The target is a PqqD family protein from Rhodospirillales, possibly a single domain of it: MPLKQSYTRRQGITEREIDDVIFLVNPDTDALYHLNPVGAALWRLLKDRTNGKEAADLICKAFPDADPTTVKTDIVKLMAEFFDHQLITIAEE

The starting binder is a nanobody of 115 residues: QVQLQESGGGLVQPGGSLRLSCAASGSSISTYTMGWYRQPPGKQREWVATIFPSGLKLYADSVKGRFAISRDNAKNTVYLQMNDLKPEDTAVYYCNAEKNLKASWGQGTQVTVSS

Structure prediction before any mutation:
């Protein structure tokens, strides 16, 4: 997953909140996906076009005690999971 | 599918400590994002702490400096060390395991902080 590649939410993905836990629903597969706090933060950023570097920078600000290099690595992995599950799509610059 | 069993809850006075354990079976937790959530009486479940496979640890602001999450992959177990406990920490604590955006939950363990 290229660090500078921009992504955005795929159209049609819906959100559900149950007991303050966010789930995403993919309408093509009916699959339900759980978002931990980092996943939820990333999903909020993906409302607009973003890439792995931008997302990592913003999430580091939200979790200032976290190691930035580790956050960047984990965010790139999480974006790849979102993409592999067809929750996000490549965005034009 | 991973199964999770919490233990270590109980009654403790304010200022006290407890260590919660979450024993996993069915799969190794080494590649899972593990977490603790809690549900106070009459309230919605809220996030407490997360530990990633990378070792990255994140905490809710209300518990920073007092709680510590850790994992022991050899024992397939995640821990939550809770220090300086306060009455508002009273809740059922749930263990959570997440991989590929799919979660498994334990049944919960009760923590009560009262005089």
């Amino acid at each position: 997953m290229p660090l500078k590649q921009s992504y955005t939410r795929r159209q049609g993905i819906t959100e559900r909140e149950i007991d303050d836990v966010i789930f995403l629903v993919n309408p093509d597969t009916d699959a339900l996906y759980h978002l931990n706090p980092v996943g939820a933060a990333l999903w909020r950023l993906l409302k607009d076009r973003t890439n792995g570097k931008e997302a990592a920078d913003l999430i580091c600000k939200a979790f200032p005690d976290a190691d930035p290099t580790t956050v960047k690595t984990d965010i790139v992995k999480l974006m790849a999971e979102f993409f592999d599950h067809q929750l996000i799509t490549i965005a034009e610059e | 599918q991973v199964q999770l069993q919490e233990s270590g809850g109980g009654l403790v006075q304010p200022g006290g400590s407890l260590r919660l354990s979450c024993a996993a079976s069915g799969s190794s937790i080494s590649t899972y994002t593990m977490g603790w959530y809690r549900q106070p009486p009459g309230k919605q479940r809220e996030w407490v702490a997360t530990i990633f496979p990378s070792g990255l640890k994140l905490y809710a602001d209300s518990v920073k400096g007092r709680f510590a999450i850790s994992r022991d992959n050899a024992k397939n177990t995640v821990y939550l060390q809770m220090n300086d406990l306060k009455p508002e920490d009273t809740a059922v604590y749930y263990c959570n395991a997440e991989k590929n955006l799919k979660a498994s939950w334990g049944q919960g363990t009760q923590v009560t902080v009262s005089s």

The site combines a strand surface, including target Val21 and Leu32 to Leu35, with helical faces bearing Val38, Thr70, Val71, Asp74, Phe82 and His85. Loops contribute Asp19, Asp20, Asn36, Phe63 and Ala66. The nanobody lays CDR3 along the strands and CDR2 against the region around Val38 and Asp74, with framework residues assisting. Numbering is sequential along each chain and follows no antibody scheme. All structures here, and all judgments of whether a mutation helps, hurts or preserves binding, are computed rather than measured.

The first step is A103F, in CDR3, and predicted binding is stronger. The alanine touches only target His34, whereas the phenylalanine also reaches Val21, Leu35 and Asn36, and its backbone hydrogen-bonds to His34. Binder Glu98 loses its hydrogen bonds to His34 and Asn36 and sits near the like-charged target Glu81, but the ring's broader coverage apparently outweighs that. This variant becomes the current lead.

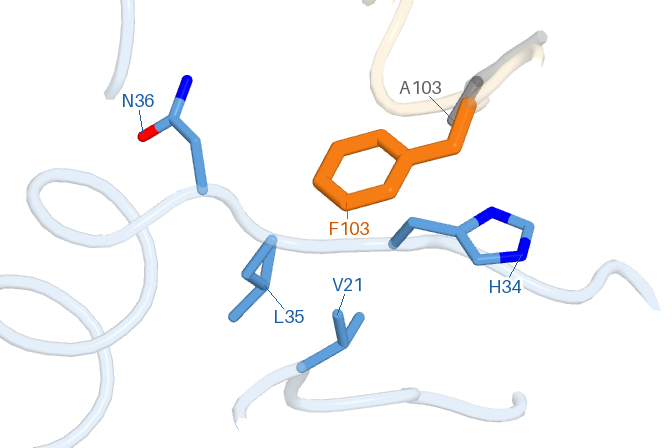
A103F beside target Val21, His34, Leu35 and Asn36, with the old side chain gray, the new one orange and target residues blue. These views use one predicted model apiece and draw its polar contacts as dashes; some don't hold up in repeat predictions, and the text doesn't count them.

With S54I+F103W, predicted affinity falls sharply, and no reliable pose emerges. Isoleucine cannot make the hydrogen bond that CDR2's Ser54 gives target Asp74, and tryptophan needs more room than Phe103. Either could be responsible, and neither is kept.

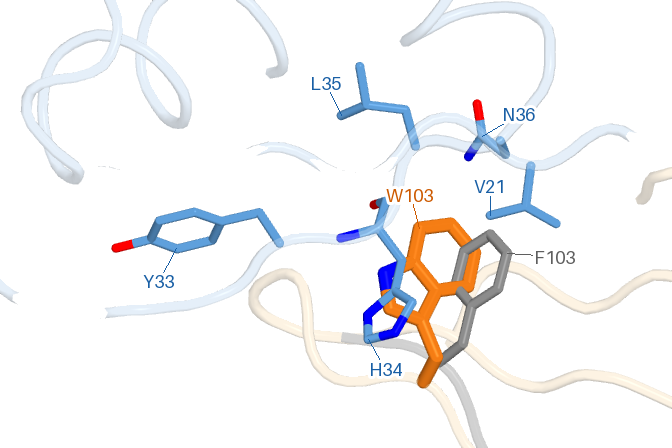
F103W laid onto the earlier pose, with target Val21 and Tyr33 to Asn36.

L56T+K57I, both in CDR2, is predicted to strengthen binding. Leu56 rests against target Ala66 and Val71; threonine instead hydrogen-bonds to Thr70 and Asp74. Lys57 has no steady partner, and isoleucine only grazes Ala66. Binder Phe52 also gains contact with Asp74, and Lys102 bonds to the backbone of target Leu32. A hydroxyl beside the aspartate is an attractive explanation, though this step cannot separate the two mutations. Both are carried forward.

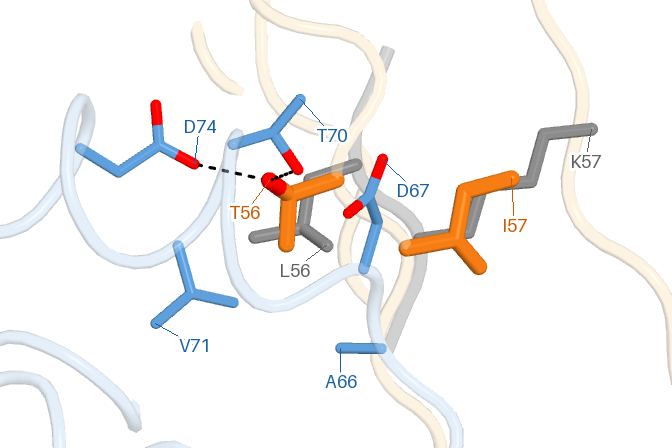
L56T+K57I near target Ala66, Asp67, Thr70, Val71 and Asp74.

F52E makes predicted binding much weaker and leaves the binder without a trustworthy placement. Phe52, in CDR2, lies against target Val38 and Asp74. A glutamate there would put a charge against the valine and a like charge beside the aspartate, both plausibly costly.

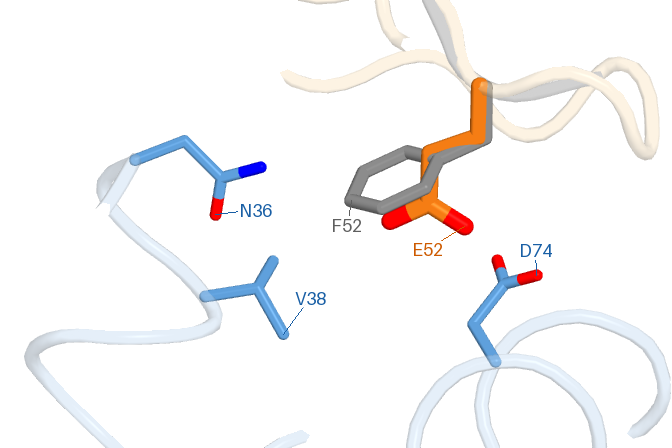
F52E laid onto the earlier pose, near target Asn36, Val38 and Asp74.

For I57L+F103W, predicted affinity drops steeply. Leucine brushes target Ala66 just as isoleucine does. Tryptophan covers the same residues as Phe103 and adds a hydrogen bond to the His34 backbone, while the backbone of binder Asn100 bonds to target His85. These contacts do not explain the loss, and the current lead stands.

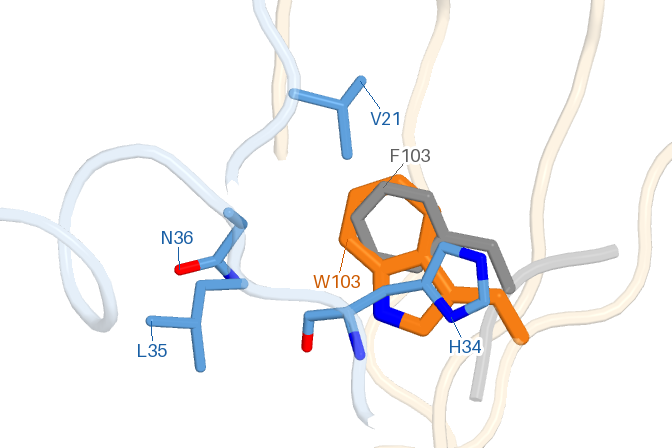
F103W against target Val21, His34, Leu35 and Asn36.

S54N is predicted to weaken binding greatly. Ser54 touches target Thr70 and hydrogen-bonds to Asp74, but with asparagine the nanobody adopts a different pose, in which this residue bonds to the backbone of Asp19. Polarity alone seems insufficient here; the original arrangement may need serine's short reach.

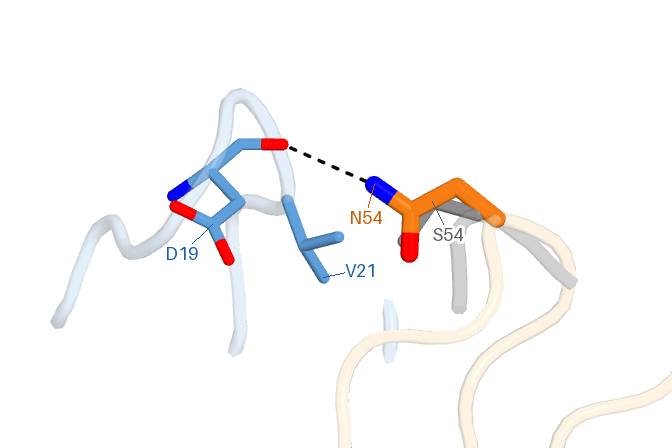
S54N with the old binder laid onto the new pose, near target Asp19 and Val21.

Next comes F52I+L101N, for which predicted binding is far weaker and the pose is unresolved. Besides losing the ring at 52, the binder loses CDR3's Leu101, which nestles against target Tyr33, Phe82 and His85 while pairing backbone to backbone with His34. Asparagine could keep that pairing in principle, but is a poor match for aromatic neighbors. The loss cannot be assigned to either mutation alone.

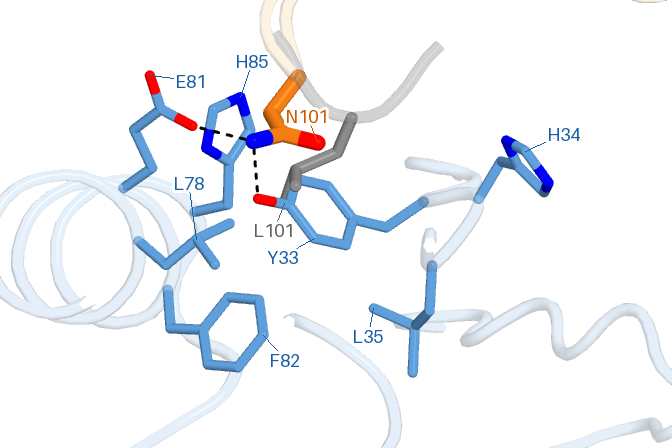
L101N among target Tyr33, His34, Leu35, Leu78, Glu81, Phe82 and His85.

T33P, in CDR1, leaves predicted affinity essentially unchanged. The threonine only skims target Asn36, and proline has no steady contact. Nearby, the backbone of binder Thr31 bonds to target Lys77, and binder Glu98 regains its bond to Asn36 and leaves Glu81. These shifts bring no net benefit, so the current lead keeps threonine.

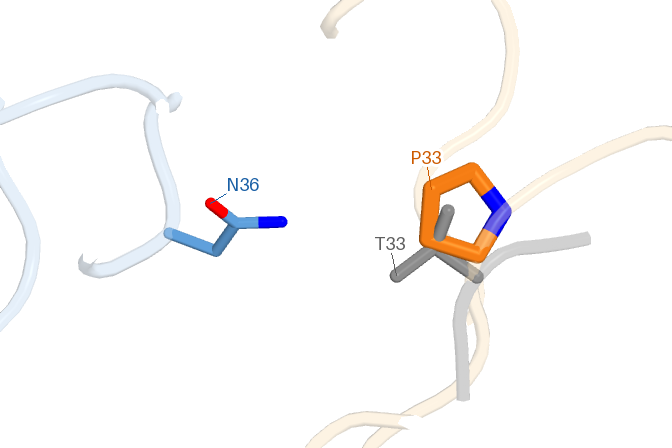
T33P near target Asn36.

With F103L, predicted binding is much weaker. Leucine holds on to target Val21 and His34 but no longer reaches Leu35 or Asn36, and framework Gln44 loses touch with target Asp19. Hydrophobicity is evidently not enough, and the flat shape of the phenyl ring probably matters.

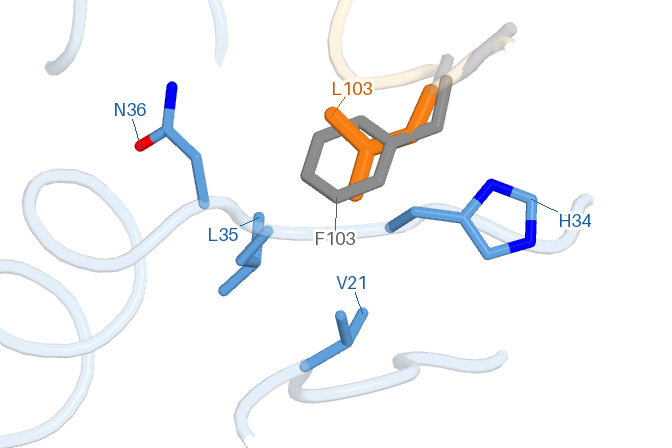
F103L beside target Val21, His34, Leu35 and Asn36.

Predicted affinity falls with T56Q. Glutamine leans on target Ala66 and Thr70 and bonds to the Asp67 backbone, but gives up threonine's hydrogen bonds to Thr70 and Asp74. Binder Phe52 also loses Asp74, and Gln44 loses Asp19. The longer side chain seems to overshoot the partners that a short hydroxyl reaches, which supports a real role for Thr56.

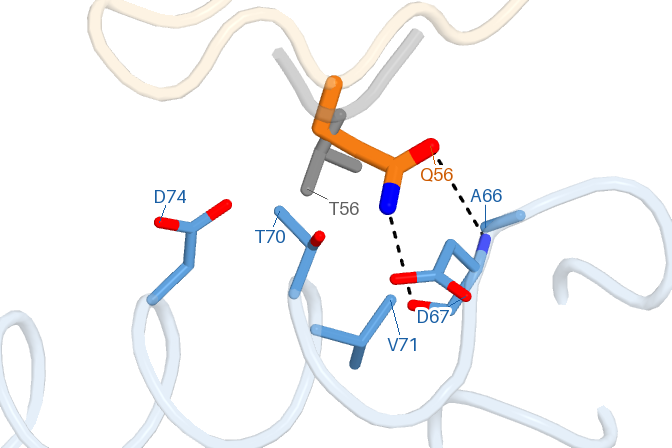
T56Q near target Ala66, Asp67, Thr70, Val71 and Asp74.

F52P+F103W is predicted to weaken binding severely, and the complex cannot be modelled with confidence. Proline removes the ring that covers target Val38 and constrains the CDR2 backbone, while tryptophan enlarges the side chain over the strands. Their separate effects are unknown.

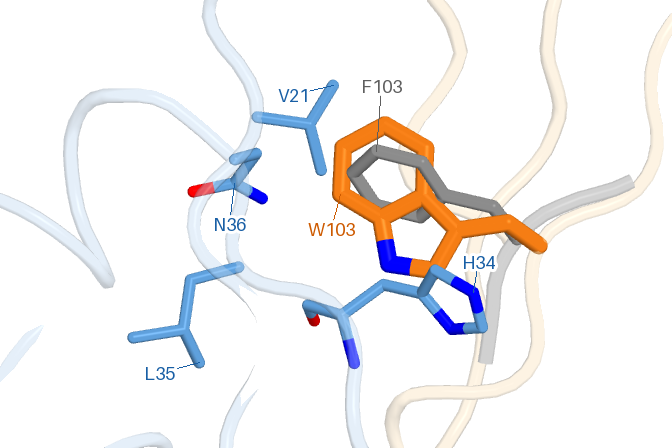
F103W laid onto the earlier pose, with target Val21, His34, Leu35 and Asn36.

F52Y adds only a hydroxyl, and predicted affinity falls sharply. The tyrosine leaves target Val38 and Asp74 for Asp20 and Val21, bonding to the Leu35 backbone, and binder Lys102 loses its bond to Leu32. That relocation suggests the original fit does not accommodate a polar tip on the ring.

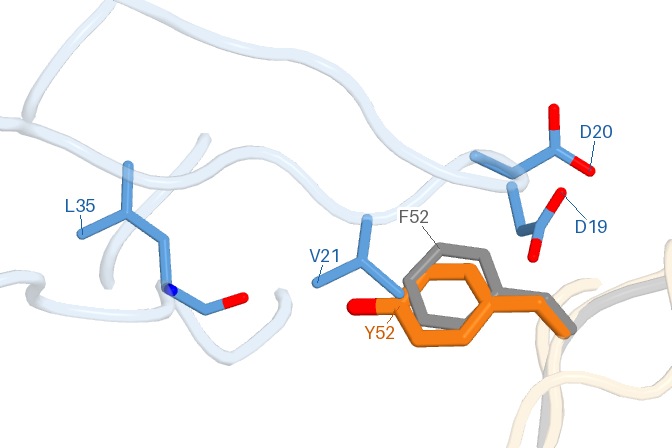
F52Y with the old binder laid onto the new pose, near target Asp19, Asp20, Val21 and Leu35.

Under N100Q+K102R, both in CDR3, predicted binding holds about level. Asn100 lightly touches target Tyr33, Glu81 and His85, and glutamine forms a hydrogen bond to His85. Arginine, however, gives up lysine's bond to the Leu32 backbone and merely brushes target Ala31 to His34. The changes may cancel, or both may matter little. Neither is adopted.

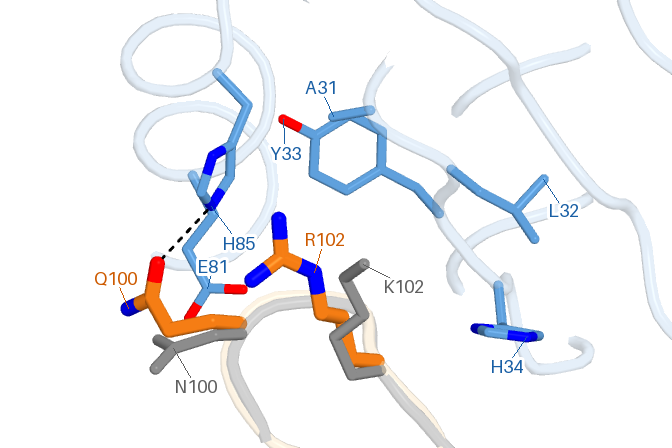
N100Q+K102R with target Ala31 to His34, Glu81 and His85.

L58Y, in CDR2, raises predicted affinity. Leucine contacts target Val38 and Phe63; tyrosine keeps both, extends to Ala66 and Val71, and hydrogen-bonds to Asp74. It appears well suited to this mixed surface, with a ring for the nonpolar patch and a hydroxyl for the carboxylate at its edge. Tyr58 joins the current lead.

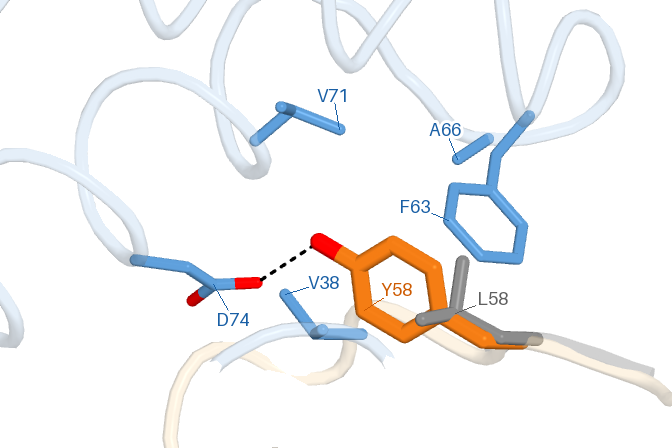
L58Y among target Val38, Phe63, Ala66, Val71 and Asp74.

With S54D, predicted binding is far weaker. Serine's hydrogen bond to target Asp74 disappears, and the nanobody takes another pose in which the new aspartate forms a salt bridge with target Lys61. Repulsion from Asp74 is plausible, but neutral asparagine also displaces the binder, so losing the small hydroxyl may be enough.

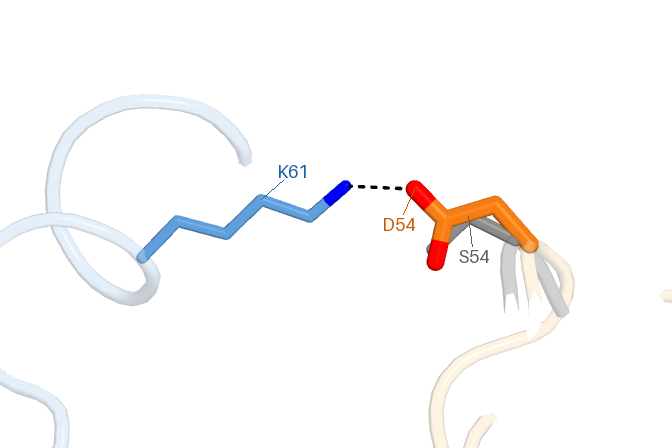
S54D with the old binder laid onto the new pose, near target Lys61.

Y58L+F103A restores two starting residues, and predicted affinity falls. Leu58 touches only target Phe63 and Ala103 only His34. Framework Trp47 loses its hold on target Asp20, and although binder Glu98 recovers its bond to His34, that does not compensate. The result agrees with the separate gains from the two rings, and both stay.

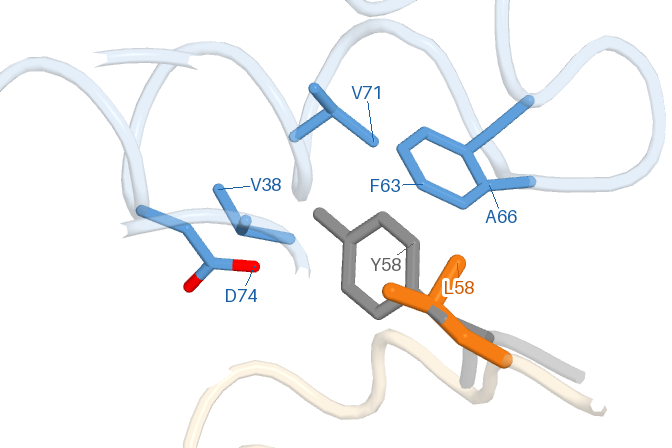
Y58L beside target Val38, Phe63, Ala66, Val71 and Asp74.

F52I+I57P is predicted to weaken binding greatly, with no dependable pose. In the current lead, Phe52 spans target Val38, Asp74 and Leu78, which the shorter, branched isoleucine may be unable to do. Ile57 hardly meets the target, but proline could distort the backbone between Thr56 and Tyr58. Either or both may be at fault.

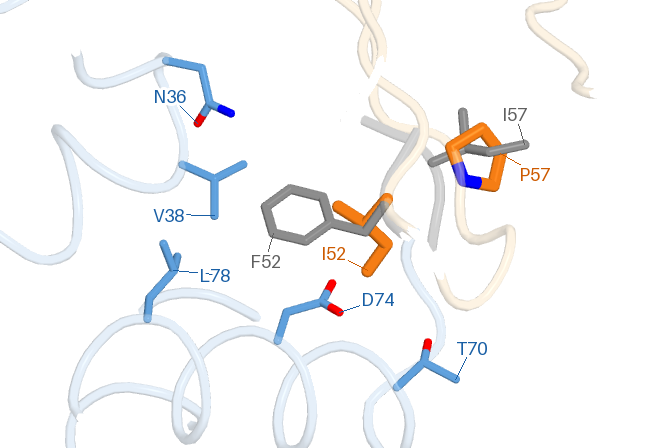
F52I+I57P laid onto the earlier pose, near target Asn36, Val38, Thr70, Asp74 and Leu78.

For Y58S, predicted affinity drops steeply and the binder's placement becomes uncertain. Serine retains a hydroxyl, but is probably too short to bring it to target Asp74, and it has no ring to cover Val38, Phe63, Ala66 and Val71.

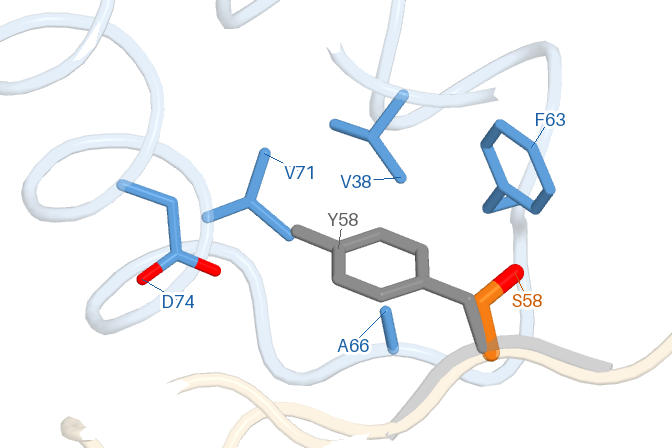
Y58S laid onto the earlier pose, with target Val38, Phe63, Ala66, Val71 and Asp74.

The best design overall carries L56T+K57I+L58Y+A103F. Its interface is modelled with confidence, and its predicted binding is far stronger than that of the start: QVQLQESGGGLVQPGGSLRLSCAASGSSISTYTMGWYRQPPGKQREWVATIFPSGTIYYADSVKGRFAISRDNAKNTVYLQMNDLKPEDTAVYYCNAEKNLKFSWGQGTQVTVSS

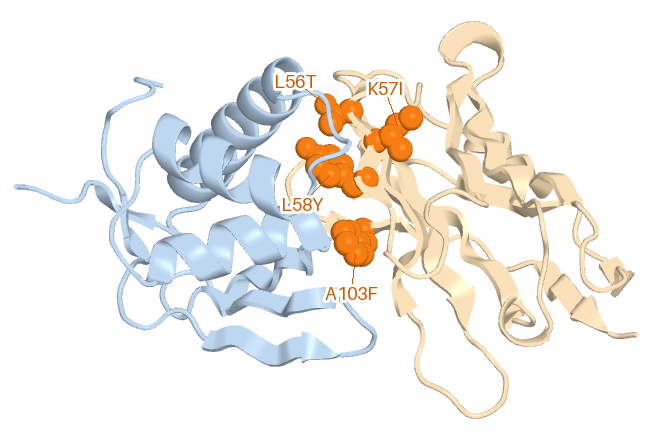
The final complex, with the target pale blue, the binder pale orange and the side chains that differ from the start as orange spheres.

The predictions favor a binder that covers two nonpolar patches and surrounds target Asp74 with hydroxyls. In CDR2, that means serine at 54, threonine at 56 and tyrosine at 58, all bonding to the aspartate, with the Tyr58 ring and Phe52 covering the surface around target Val38. In CDR3, it means phenylalanine at 103 across target Val21 and His34 to Asn36. Leu101 sits against target Tyr33, Phe82 and His85 and pairs with the His34 backbone, though it is never varied alone. The unchanged framework supports the interface, with Trp47 against target Asp20, Pro37 and Phe63, Tyr37 and Trp105 against Val21, and Lys64 in a salt bridge with Asp65.

Binder positions 33, 100 and 102 tolerate the mutations tried, without predicted gain. The predictions disfavor acidic residues at 52 or 54, amides in place of the short hydroxyls at 54 and 56, and smaller side chains at 58 or 103. Even close substitutes deserve caution: every variant replacing Phe52 fares much worse, tyrosine included, as does every variant with tryptophan at 103, although that mutation is never tested alone.